# Side-chain swaps in an antibody against a schistosome NADH dehydrogenase subunit

The surface covered by this antibody Fv was mostly helical, mixing hydrophobic and polar side chains, with strand residues and the target's N-terminus at its borders. The target was NADH dehydrogenase [ubiquinone] 1 alpha subcomplex subunit 2 from Schistosomatidae. All structures and binding changes described here were computed, not measured.

Target sequence: MAKFGAKVRELRFLVAHTAPSSAGIRDFISRHYLSLKSANPHVKFMIRESEGITPKVFARYEMGKEDYISVANNTADDIISRLKTLDRV

Starting design: VH: QVQLVQSGAEVKKPGSSVKVSCKASGYTFTDYDYSWVRQAPGQGLEYLGIIALLFDATNYNEKFKGRVTITADKSTSTAYMELSSLRSEDTAVYYCARANLDVLSEQSGFDVWGQGTMVTVSS VL: DVVMTQSPLSLPVTLGQPASISCRSSQSLVFFLGVNLLYWFQQRPGQSPRRLIYKASDRASGVPDRFSGSGSGTDFTLKISRVEAEDVGVYYCMQLLQQPHTFGQGTKLEIK

Folding the sequences together gives this model.
Amino acid sequence: MAKFGAKVRELRFLVAHTAPSSAGIRDFISRHYLSLKSANPHVKFMIRESEGITPKVFARYEMGKEDYISVANNTADDIISRLKTLDRV
Amino acid sequence: QVQLVQSGAEVKKPGSSVKVSCKASGYTFTDYDYSWVRQAPGQGLEYLGIIALLFDATNYNEKFKGRVTITADKSTSTAYMELSSLRSEDTAVYYCARANLDVLSEQSGFDVWGQGTMVTVSS
Amino acid sequence: DVVMTQSPLSLPVTLGQPASISCRSSQSLVFFLGVNLLYWFQQRPGQSPRRLIYKASDRASGVPDRFSGSGSGTDFTLKISRVEAEDVGVYYCMQLLQQPHTFGQGTKLEIK
């Protein structure tokens, strides 16, 4: 389960309203988002919903630097495991 | 039976600390988060903070200015809340509550509460 | 912090009559998929709080069907269709969307 270091400033969750490729990220948001947000008080959390969007999670760091993971067709458990790759110590 | 059982009442002097325990039984302790809420005599409910066991992390109400510490012992299925630098206005009943932040769950929110622990702060 | 405002703060009711309690939040409580993160608790005299309603309108297990919750966004209502003697106590709304989680001031329900 992800605790993020001080260098992570923001996490943005991009999700489609109904598309099957976003089913896992929709499930993740419903089940885990609030607890993850509570666990990371130094991080700004945002959800961006749109038709036609490809599901991604972006991390913003210092100096406007960003990275992301594509989570299309991932399960909620896949997303939990892969969020660690966005951490910067 | 699902329950949370808290430690007994305490009388404390100003400037000291108190540590209240909250023992869970009847379910898997580590499947949930644990929150602490207090209620001064004749007053409403006030949130202190939460421990998210899935993330090994805590979040505290900033109102308490770093005086509150929430911990858990997974081997004994027990959550703890410690409040330091006690003042007379900290006199209250302290509750633990099982928290579920999964919005799909029928257990969403604070669904199981301990019996409360009276903490009295007086000279 | 999200401010939760209850009205009325004191609610005397005749047995068998309806009761209605308002809760307003300083921010929308709408979360993902339209879920309102608003919760109602009952605290009977001398007891711990008990969850009555979760997600604005869903009745917790074991709560009589005379209790109902409604509303969305910033305006929420708890209704008791026919007040019974065991309903005496203080009712609190709480939001779970933002840290710190915050409660309304409470509404004390009493039998006239």
């Amino acid at each position: 389960m992800a605790k993020f270091g001080a260098k992570v400033r923001e996490l943005r969750f991009l999700v489609a309203h109904t598309a099957p490729s976003s089913a896992g990220i929709r499930d993740f948001i419903s089940r885990h988002y609030l607890s993850l947000k509570s666990a990371n008080p130094h991080v700004k959390f945002m959800i961006r919903e749109s038709e036609g969007i490809t599901p991604k999670v972006f991390a913003r760091y210092e100096m406007g630097k960003e990275d992301y993971i594509s989570v299309a067709n991932n399960t909620a458990d896949d997303i939990i495991s892969r969020l660690k790759t966005l951490d910067r110590v | 039976q699902v329950q949370l059982v808290q430690s007994g009442a305490e009388v404390k002097k100003p400037g000291s600390s108190v540590k209240v325990s909250c023992k869970a039984s009847g379910y898997t302790f580590t499947d949930y988060d644990y929150s602490w809420v207090r209620q001064a005599p004749g007053q409403g409910l006030e949130y202190l903070g939460i421990i998210a066991l899935l993330f090994d992390a805590t979040n505290y109400n900033e109102k308490f200015k770093g005086r509150v510490t929430i911990t858990a012992d997974k081997s004994t299925s027990t959550a703890y809340m410690e409040l330091s630098s006690l003042r007379s206005e900290d006199t209250a009943v302290y509750y633990c509550a099982r928290a579920n932040l999964d919005v799909l769950s029928e257990q969403s929110g604070f669904d199981v509460w301990g019996q409360g622990t009276m903490v009295t702060v007086s000279s | 912090d999200v401010v939760m405002t209850q009205s009325p703060l004191s609610l005397p009711v005749t047995l068998g009559q309806p009761a209605s309690i308002s809760c307003r939040s300083s921010q929308s409580l709408v979360f993902f998929l339209g879920v309102n993160l608003l919760y109602w608790f009952q605290q009977r005299p001398g007891q711990s709080p008990r969850r009555l309603i979760y997600k604005a309108s869903d009745r917790a297990s074991g709560v009589p069907d005379r209790f109902s919750g409604s509303g969305s966004g910033t305006d929420f209502t708890l209704k008791i269709s026919r007040v019974e003697a065991e309903d005496v106590g203080v009712y609190y709304c709480m939001q779970l969307l933002q840290q710190p989680h915050t409660f309304g001031q409470g509404t004390k329900l009493e039998i006239k």

Numbering runs sequentially along each chain, without an antibody scheme. At the start, the heavy-chain loops lay along the target's helical stretch from S30 to A39 and reached M1 and A2. The light-chain loops met the same stretch, along with target strand residues V15, I47 and E49.

## Light-chain F32->D

The light-chain F32->D design was predicted to bind far less avidly than the starting design. In CDR-L1, the phenylalanine had rested against target V15, R26, I29, I47 and E49. With aspartate, the complex could not be modelled reliably. Plausibly, a short, charged side chain suited neither this largely hydrophobic patch nor the acidic E49. F32 was retained.

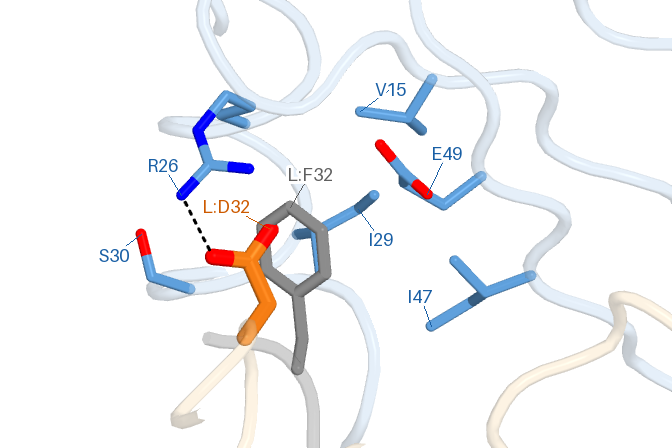
Light-chain F32->D, with the old side chain gray, the new one orange, and target V15, R26, I29, S30, I47 and E49 blue. Only one of the repeated predictions is pictured each time, with dashes for its possible hydrogen bonds; the discussion ignores those that don't recur across predictions.

## Heavy-chain D102->N

With heavy-chain D102->N, the modelled complex bound more tightly than the starting one, making this the best design so far. Both aspartate and asparagine at this CDR-H3 position lay against target R31. The aspartate had shown no salt bridge there, so its charge may have been costly to shield from water for little return. The contacts alone did not explain the gain.

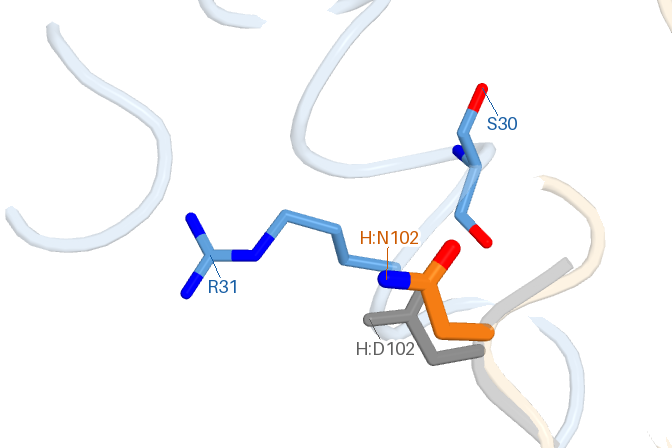
Heavy-chain D102->N beside target S30 and R31.

## Heavy-chain L104->Q

Against the best design so far, heavy-chain L104->Q was predicted to leave binding about unchanged. Glutamine preserved the leucine's contact with target S30 and added a hydrogen bond to it, while heavy-chain V103 lost touch with target L34. The new bond may merely have replaced one to water. The swap was not kept.

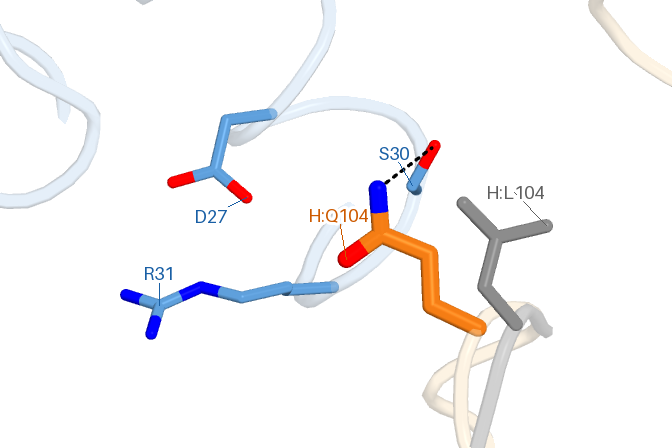
Heavy-chain L104->Q near target D27, S30 and R31.

## Heavy-chain A57->M + light-chain Q99->L

With heavy-chain A57->M + light-chain Q99->L included, the binder was expected to fall far short of the best design so far. Methionine in CDR-H2 met target K3 and A39, as alanine had. Leucine in CDR-L3 still touched target S38 but could not supply glutamine's hydrogen bond. Heavy-chain D33 also lost its hydrogen bond to target S35, and heavy-chain F55 its contact with A2, although light-chain L97 gained a backbone hydrogen bond to target K37. Crowding, lost polar bonds or both could have been responsible, and both swaps were dropped.

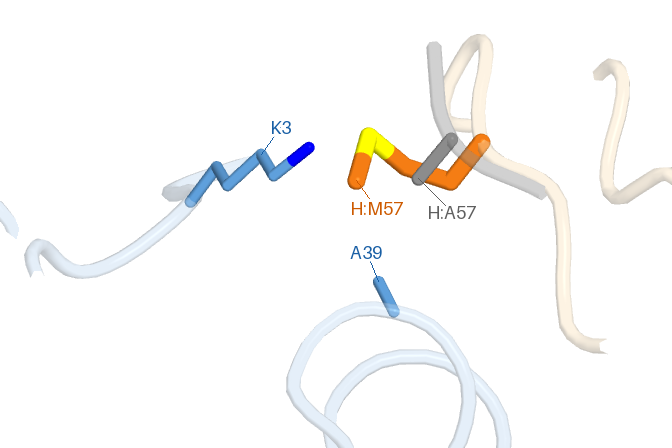
Heavy-chain A57->M beside target K3 and A39.

## Heavy-chain L104->F

With heavy-chain L104->F, the predicted complex seemed more loosely bound than that of the best design so far. The ring met only target S30, just as leucine had, so the contacts offered no clear cause. A rigid aromatic group may have fitted poorly against this small polar residue. Leucine stayed.

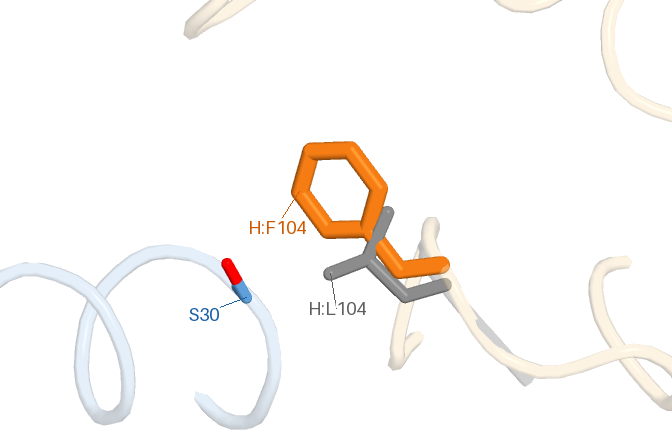
Heavy-chain L104->F beside target S30.

## Heavy-chain L101->Y + light-chain L33->R

The heavy-chain L101->Y + light-chain L33->R design was predicted to bind more avidly than the best design so far, and both swaps were carried forward. Tyrosine took over leucine's place against target L34 and S35. In CDR-L1, a leucine that had grazed target E49 became an arginine close to the similarly charged target R26. Target L34 gained contact with light-chain L37 and lost it with heavy-chain V103, while light-chain F31 left target I47. The broader tyrosine may have covered the helix better, but neither swap was tested alone.

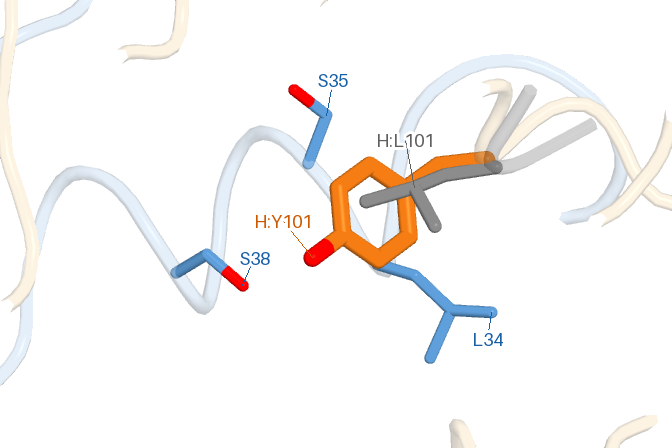
Heavy-chain L101->Y with target L34, S35 and S38.

## Light-chain F31->Y

Against the best design so far, light-chain F31->Y was predicted to make a poorer binder. The ring remained on target Y33 and L34, and tyrosine added a hydrogen bond to the backbone of target I29. Burying a hydroxyl in these hydrophobic surroundings perhaps cost more than the bond repaid. Phenylalanine was retained.

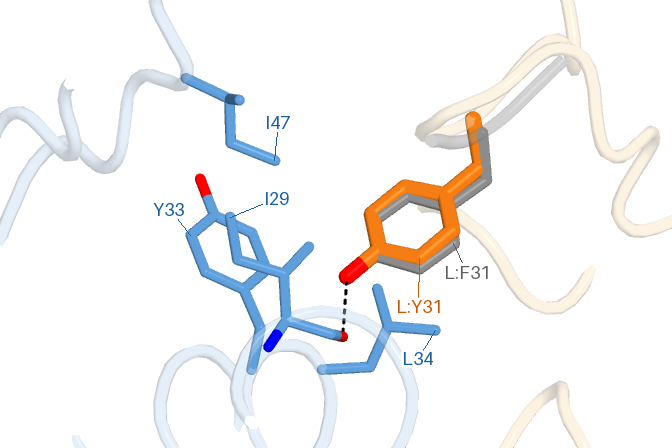
Light-chain F31->Y among target I29, Y33, L34 and I47.

## Heavy-chain V103->Y + L104->Y

Carrying heavy-chain V103->Y + L104->Y, the binder was expected to underperform the best design so far by a wide margin. Both CDR-H3 positions still touched target S30, and position 103 kept its backbone-to-backbone hydrogen bond with it. Farther away, light-chain Q98 lost its hydrogen bond to target K37, while light-chain F31 regained target I47. Adjacent bulky rings may have shifted how the antibody sat on the helix. Neither swap was kept.

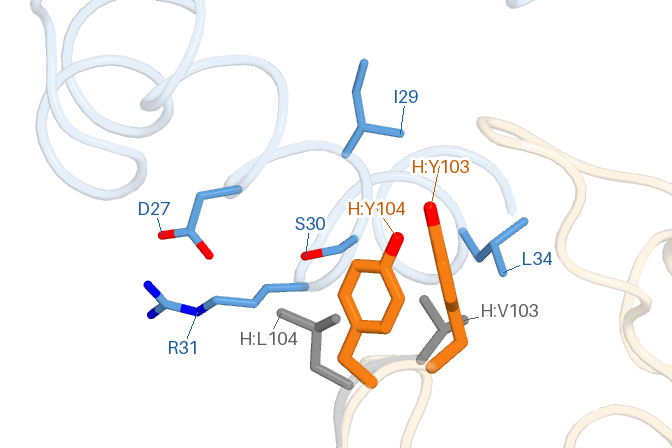
Heavy-chain V103->Y + L104->Y near target D27, I29, S30, R31 and L34.

## Light-chain F32->Y + L96->Y

With light-chain F32->Y + L96->Y, the modelled complex seemed looser than that of the best design so far. Y32 stayed on target I29 and I47 and hydrogen-bonded to E49, but gave up V15 and R26. Light-chain R33 gained a salt bridge to target E49. In CDR-L3, L96 had brushed target L34, whereas Y96 found no lasting partner. The new polar bonds may not have repaid the lost packing, though Y96 could also have done harm. The pair was set aside.

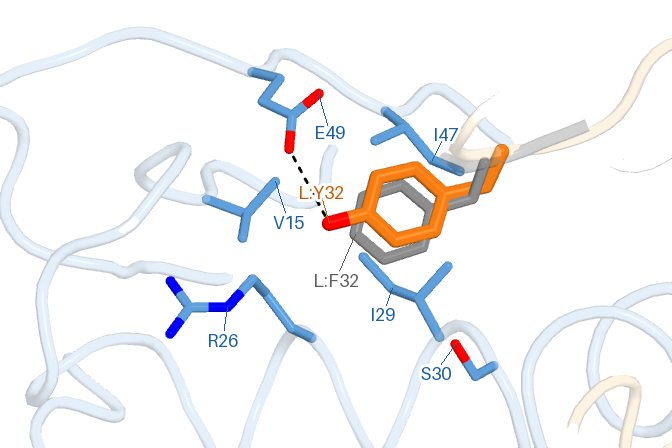
Light-chain F32->Y with target V15, R26, I29, I47 and E49.

## Heavy-chain F55->Y + light-chain F31->R

The heavy-chain F55->Y + light-chain F31->R design was predicted to bind far less avidly than the best design so far. Heavy-chain F55 had covered target A2, S35, L36 and A39, and light-chain F31 had covered Y33 and L34. No dependable arrangement of the new complex emerged. Adding polarity at both hydrophobic contacts probably hurt, but each swap's share was unknown. Both phenylalanines stayed.

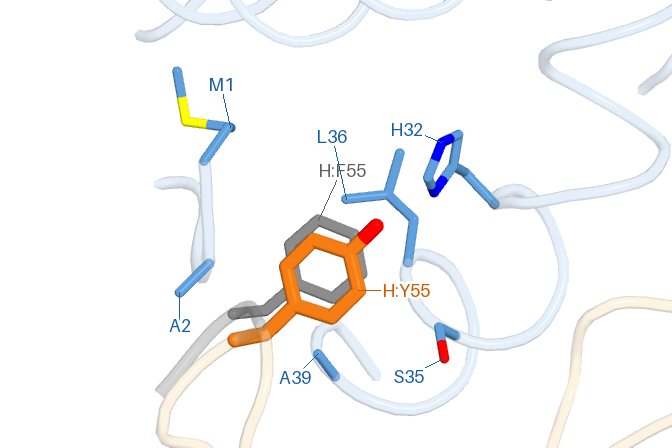
Heavy-chain F55->Y with target M1, A2, H32, S35, L36 and A39.

## Light-chain R33->D + Q99->S

The complex carrying light-chain R33->D + Q99->S was computed to bind less tightly than that of the best design so far. Reversing the charge at position 33 exchanged one like-charged neighbour, target R26, for another, target E49. Serine at position 99 scarcely reached target S38 and lost glutamine's hydrogen bond. A new contact from heavy-chain Y101 to target S38 and a backbone hydrogen bond from light-chain L97 to target K37 apparently did not compensate. Both swaps were discarded.

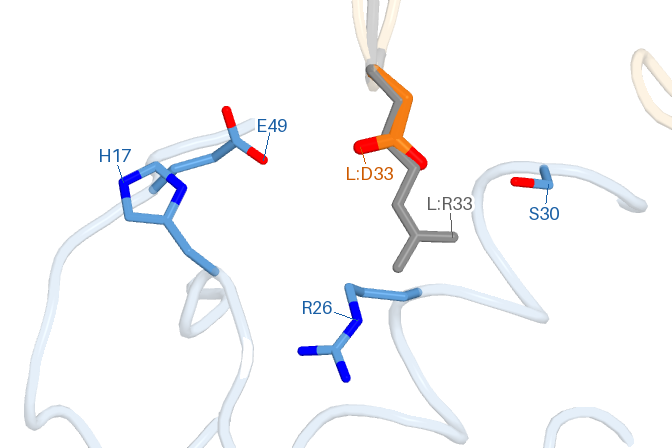
Light-chain R33->D near target H17, R26, S30 and E49.

## Heavy-chain Y101->S + V103->S

Against the best design so far, heavy-chain Y101->S + V103->S was predicted to weaken binding. S101 still met target L34 and S35. S103 kept the backbone-to-backbone bond with target S30, but replaced valine's packing with a further hydrogen bond to that backbone. Heavy-chain L54 also gained contact with target H32. The small serines probably buried less of the helix, and they were not kept.

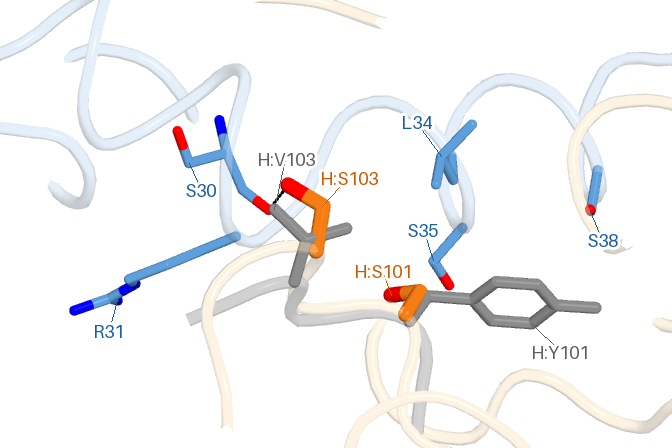
Heavy-chain Y101->S + V103->S along target S30, R31, L34, S35 and S38.

## Light-chain L37->I

With light-chain L37->I included, the binder was expected to track the best design so far closely. Either isomer at this CDR-L1 position rested on target L34, and with isoleucine, light-chain F31 regained target I47. The site appeared to tolerate a change in branching at equal size and hydrophobicity. Leucine remained.

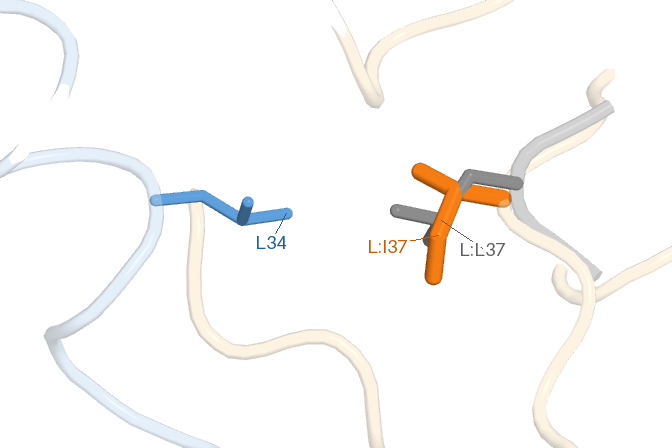
Light-chain L37->I beside target L34.

## Heavy-chain L54->G

With heavy-chain L54->G, the predicted complex seemed about as tightly bound as that of the best design so far. This CDR-H2 leucine had made no consistent contact, and glycine only skimmed target M1. The side chain therefore seemed to contribute little to the interface. The swap was not carried forward.

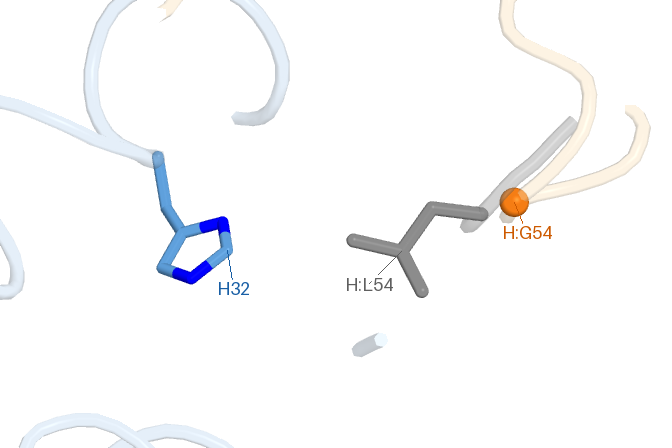
Heavy-chain L54->G near target H32.

## Heavy-chain A57->G

The heavy-chain A57->G design was predicted to bind more avidly than the best design so far, and replaced it. Alanine had pressed on target A39, whereas glycine only brushed K3 and A39. Nearby, heavy-chain F55 traded target A39 for H32, and heavy-chain D56 reached target M1. Removing the methyl group may have given CDR-H2 the room or flexibility to settle differently. That reading also fitted the poor result with methionine here, although that design had carried a second swap.

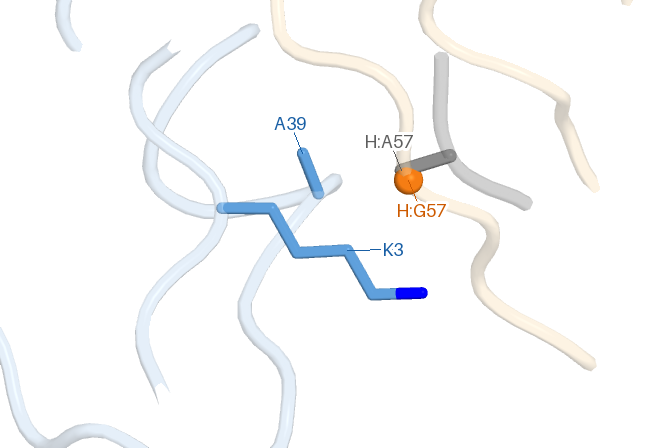
Heavy-chain A57->G beside target K3 and A39.

## Heavy-chain L104->R + light-chain L97->M

The complex carrying heavy-chain L104->R + light-chain L97->M was computed to bind about as tightly as that of the best design so far. Arginine kept the contact with target S30 and added a salt bridge to D27. Methionine, like the leucine before it, made only glancing contact with target L34 and K37. Competition from water may have limited the salt bridge's value, or the swaps may have offset each other. Neither was kept.

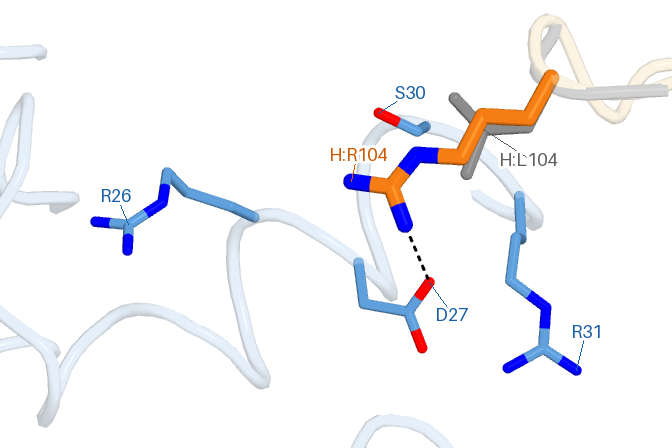
Heavy-chain L104->R near target R26, D27, S30 and R31.

## The best design and what this target wanted

The best design overall combined heavy-chain A57->G + L101->Y + D102->N with light-chain L33->R. It was predicted to bind far better than the starting design, and its interface was modelled with confidence.

Final design: VH: QVQLVQSGAEVKKPGSSVKVSCKASGYTFTDYDYSWVRQAPGQGLEYLGIIALLFDGTNYNEKFKGRVTITADKSTSTAYMELSSLRSEDTAVYYCARANYNVLSEQSGFDVWGQGTMVTVSS VL: DVVMTQSPLSLPVTLGQPASISCRSSQSLVFFRGVNLLYWFQQRPGQSPRRLIYKASDRASGVPDRFSGSGSGTDFTLKISRVEAEDVGVYYCMQLLQQPHTFGQGTKLEIK

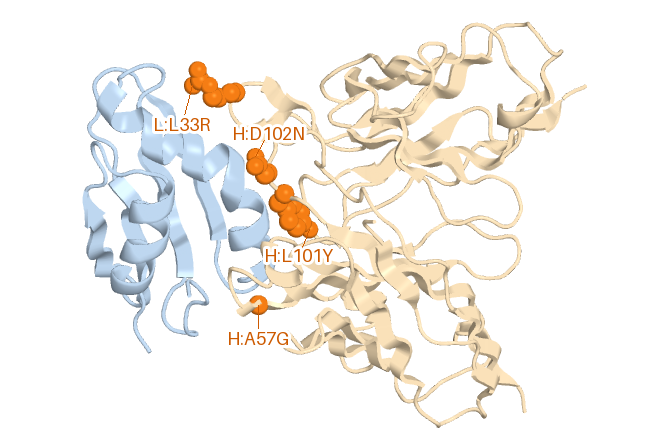
The whole final complex, with the target pale blue, the binder pale orange and the side chains that differ from the start as orange spheres.

The predictions favored phenylalanine on the hydrophobic patches: light-chain F32 against target V15, I29 and I47, light-chain F31 against target Y33 and L34, and heavy-chain F55 around target L36. Every design that made these positions more polar fared worse, although F55 was never changed alone. Around them, heavy-chain D33 hydrogen-bonded to target S35, light-chain Q98 to target K37, and heavy-chain N59 and light-chain Q99 to target S38. Both paired designs that replaced Q99 lost ground.

In the heavy chain, the predictions favored glycine at 57, neutral asparagine at 102 and, on evidence from paired swaps, tyrosine at 101 and valine at 103, whose backbone bonded to target S30. Position 104 accepted leucine, glutamine or arginine, while designs with aromatic rings there did worse. Above all, the predictions argued against trading a close hydrophobic fit for extra polar bonds, since a new hydrogen bond or salt bridge repeatedly appeared without any gain in predicted binding.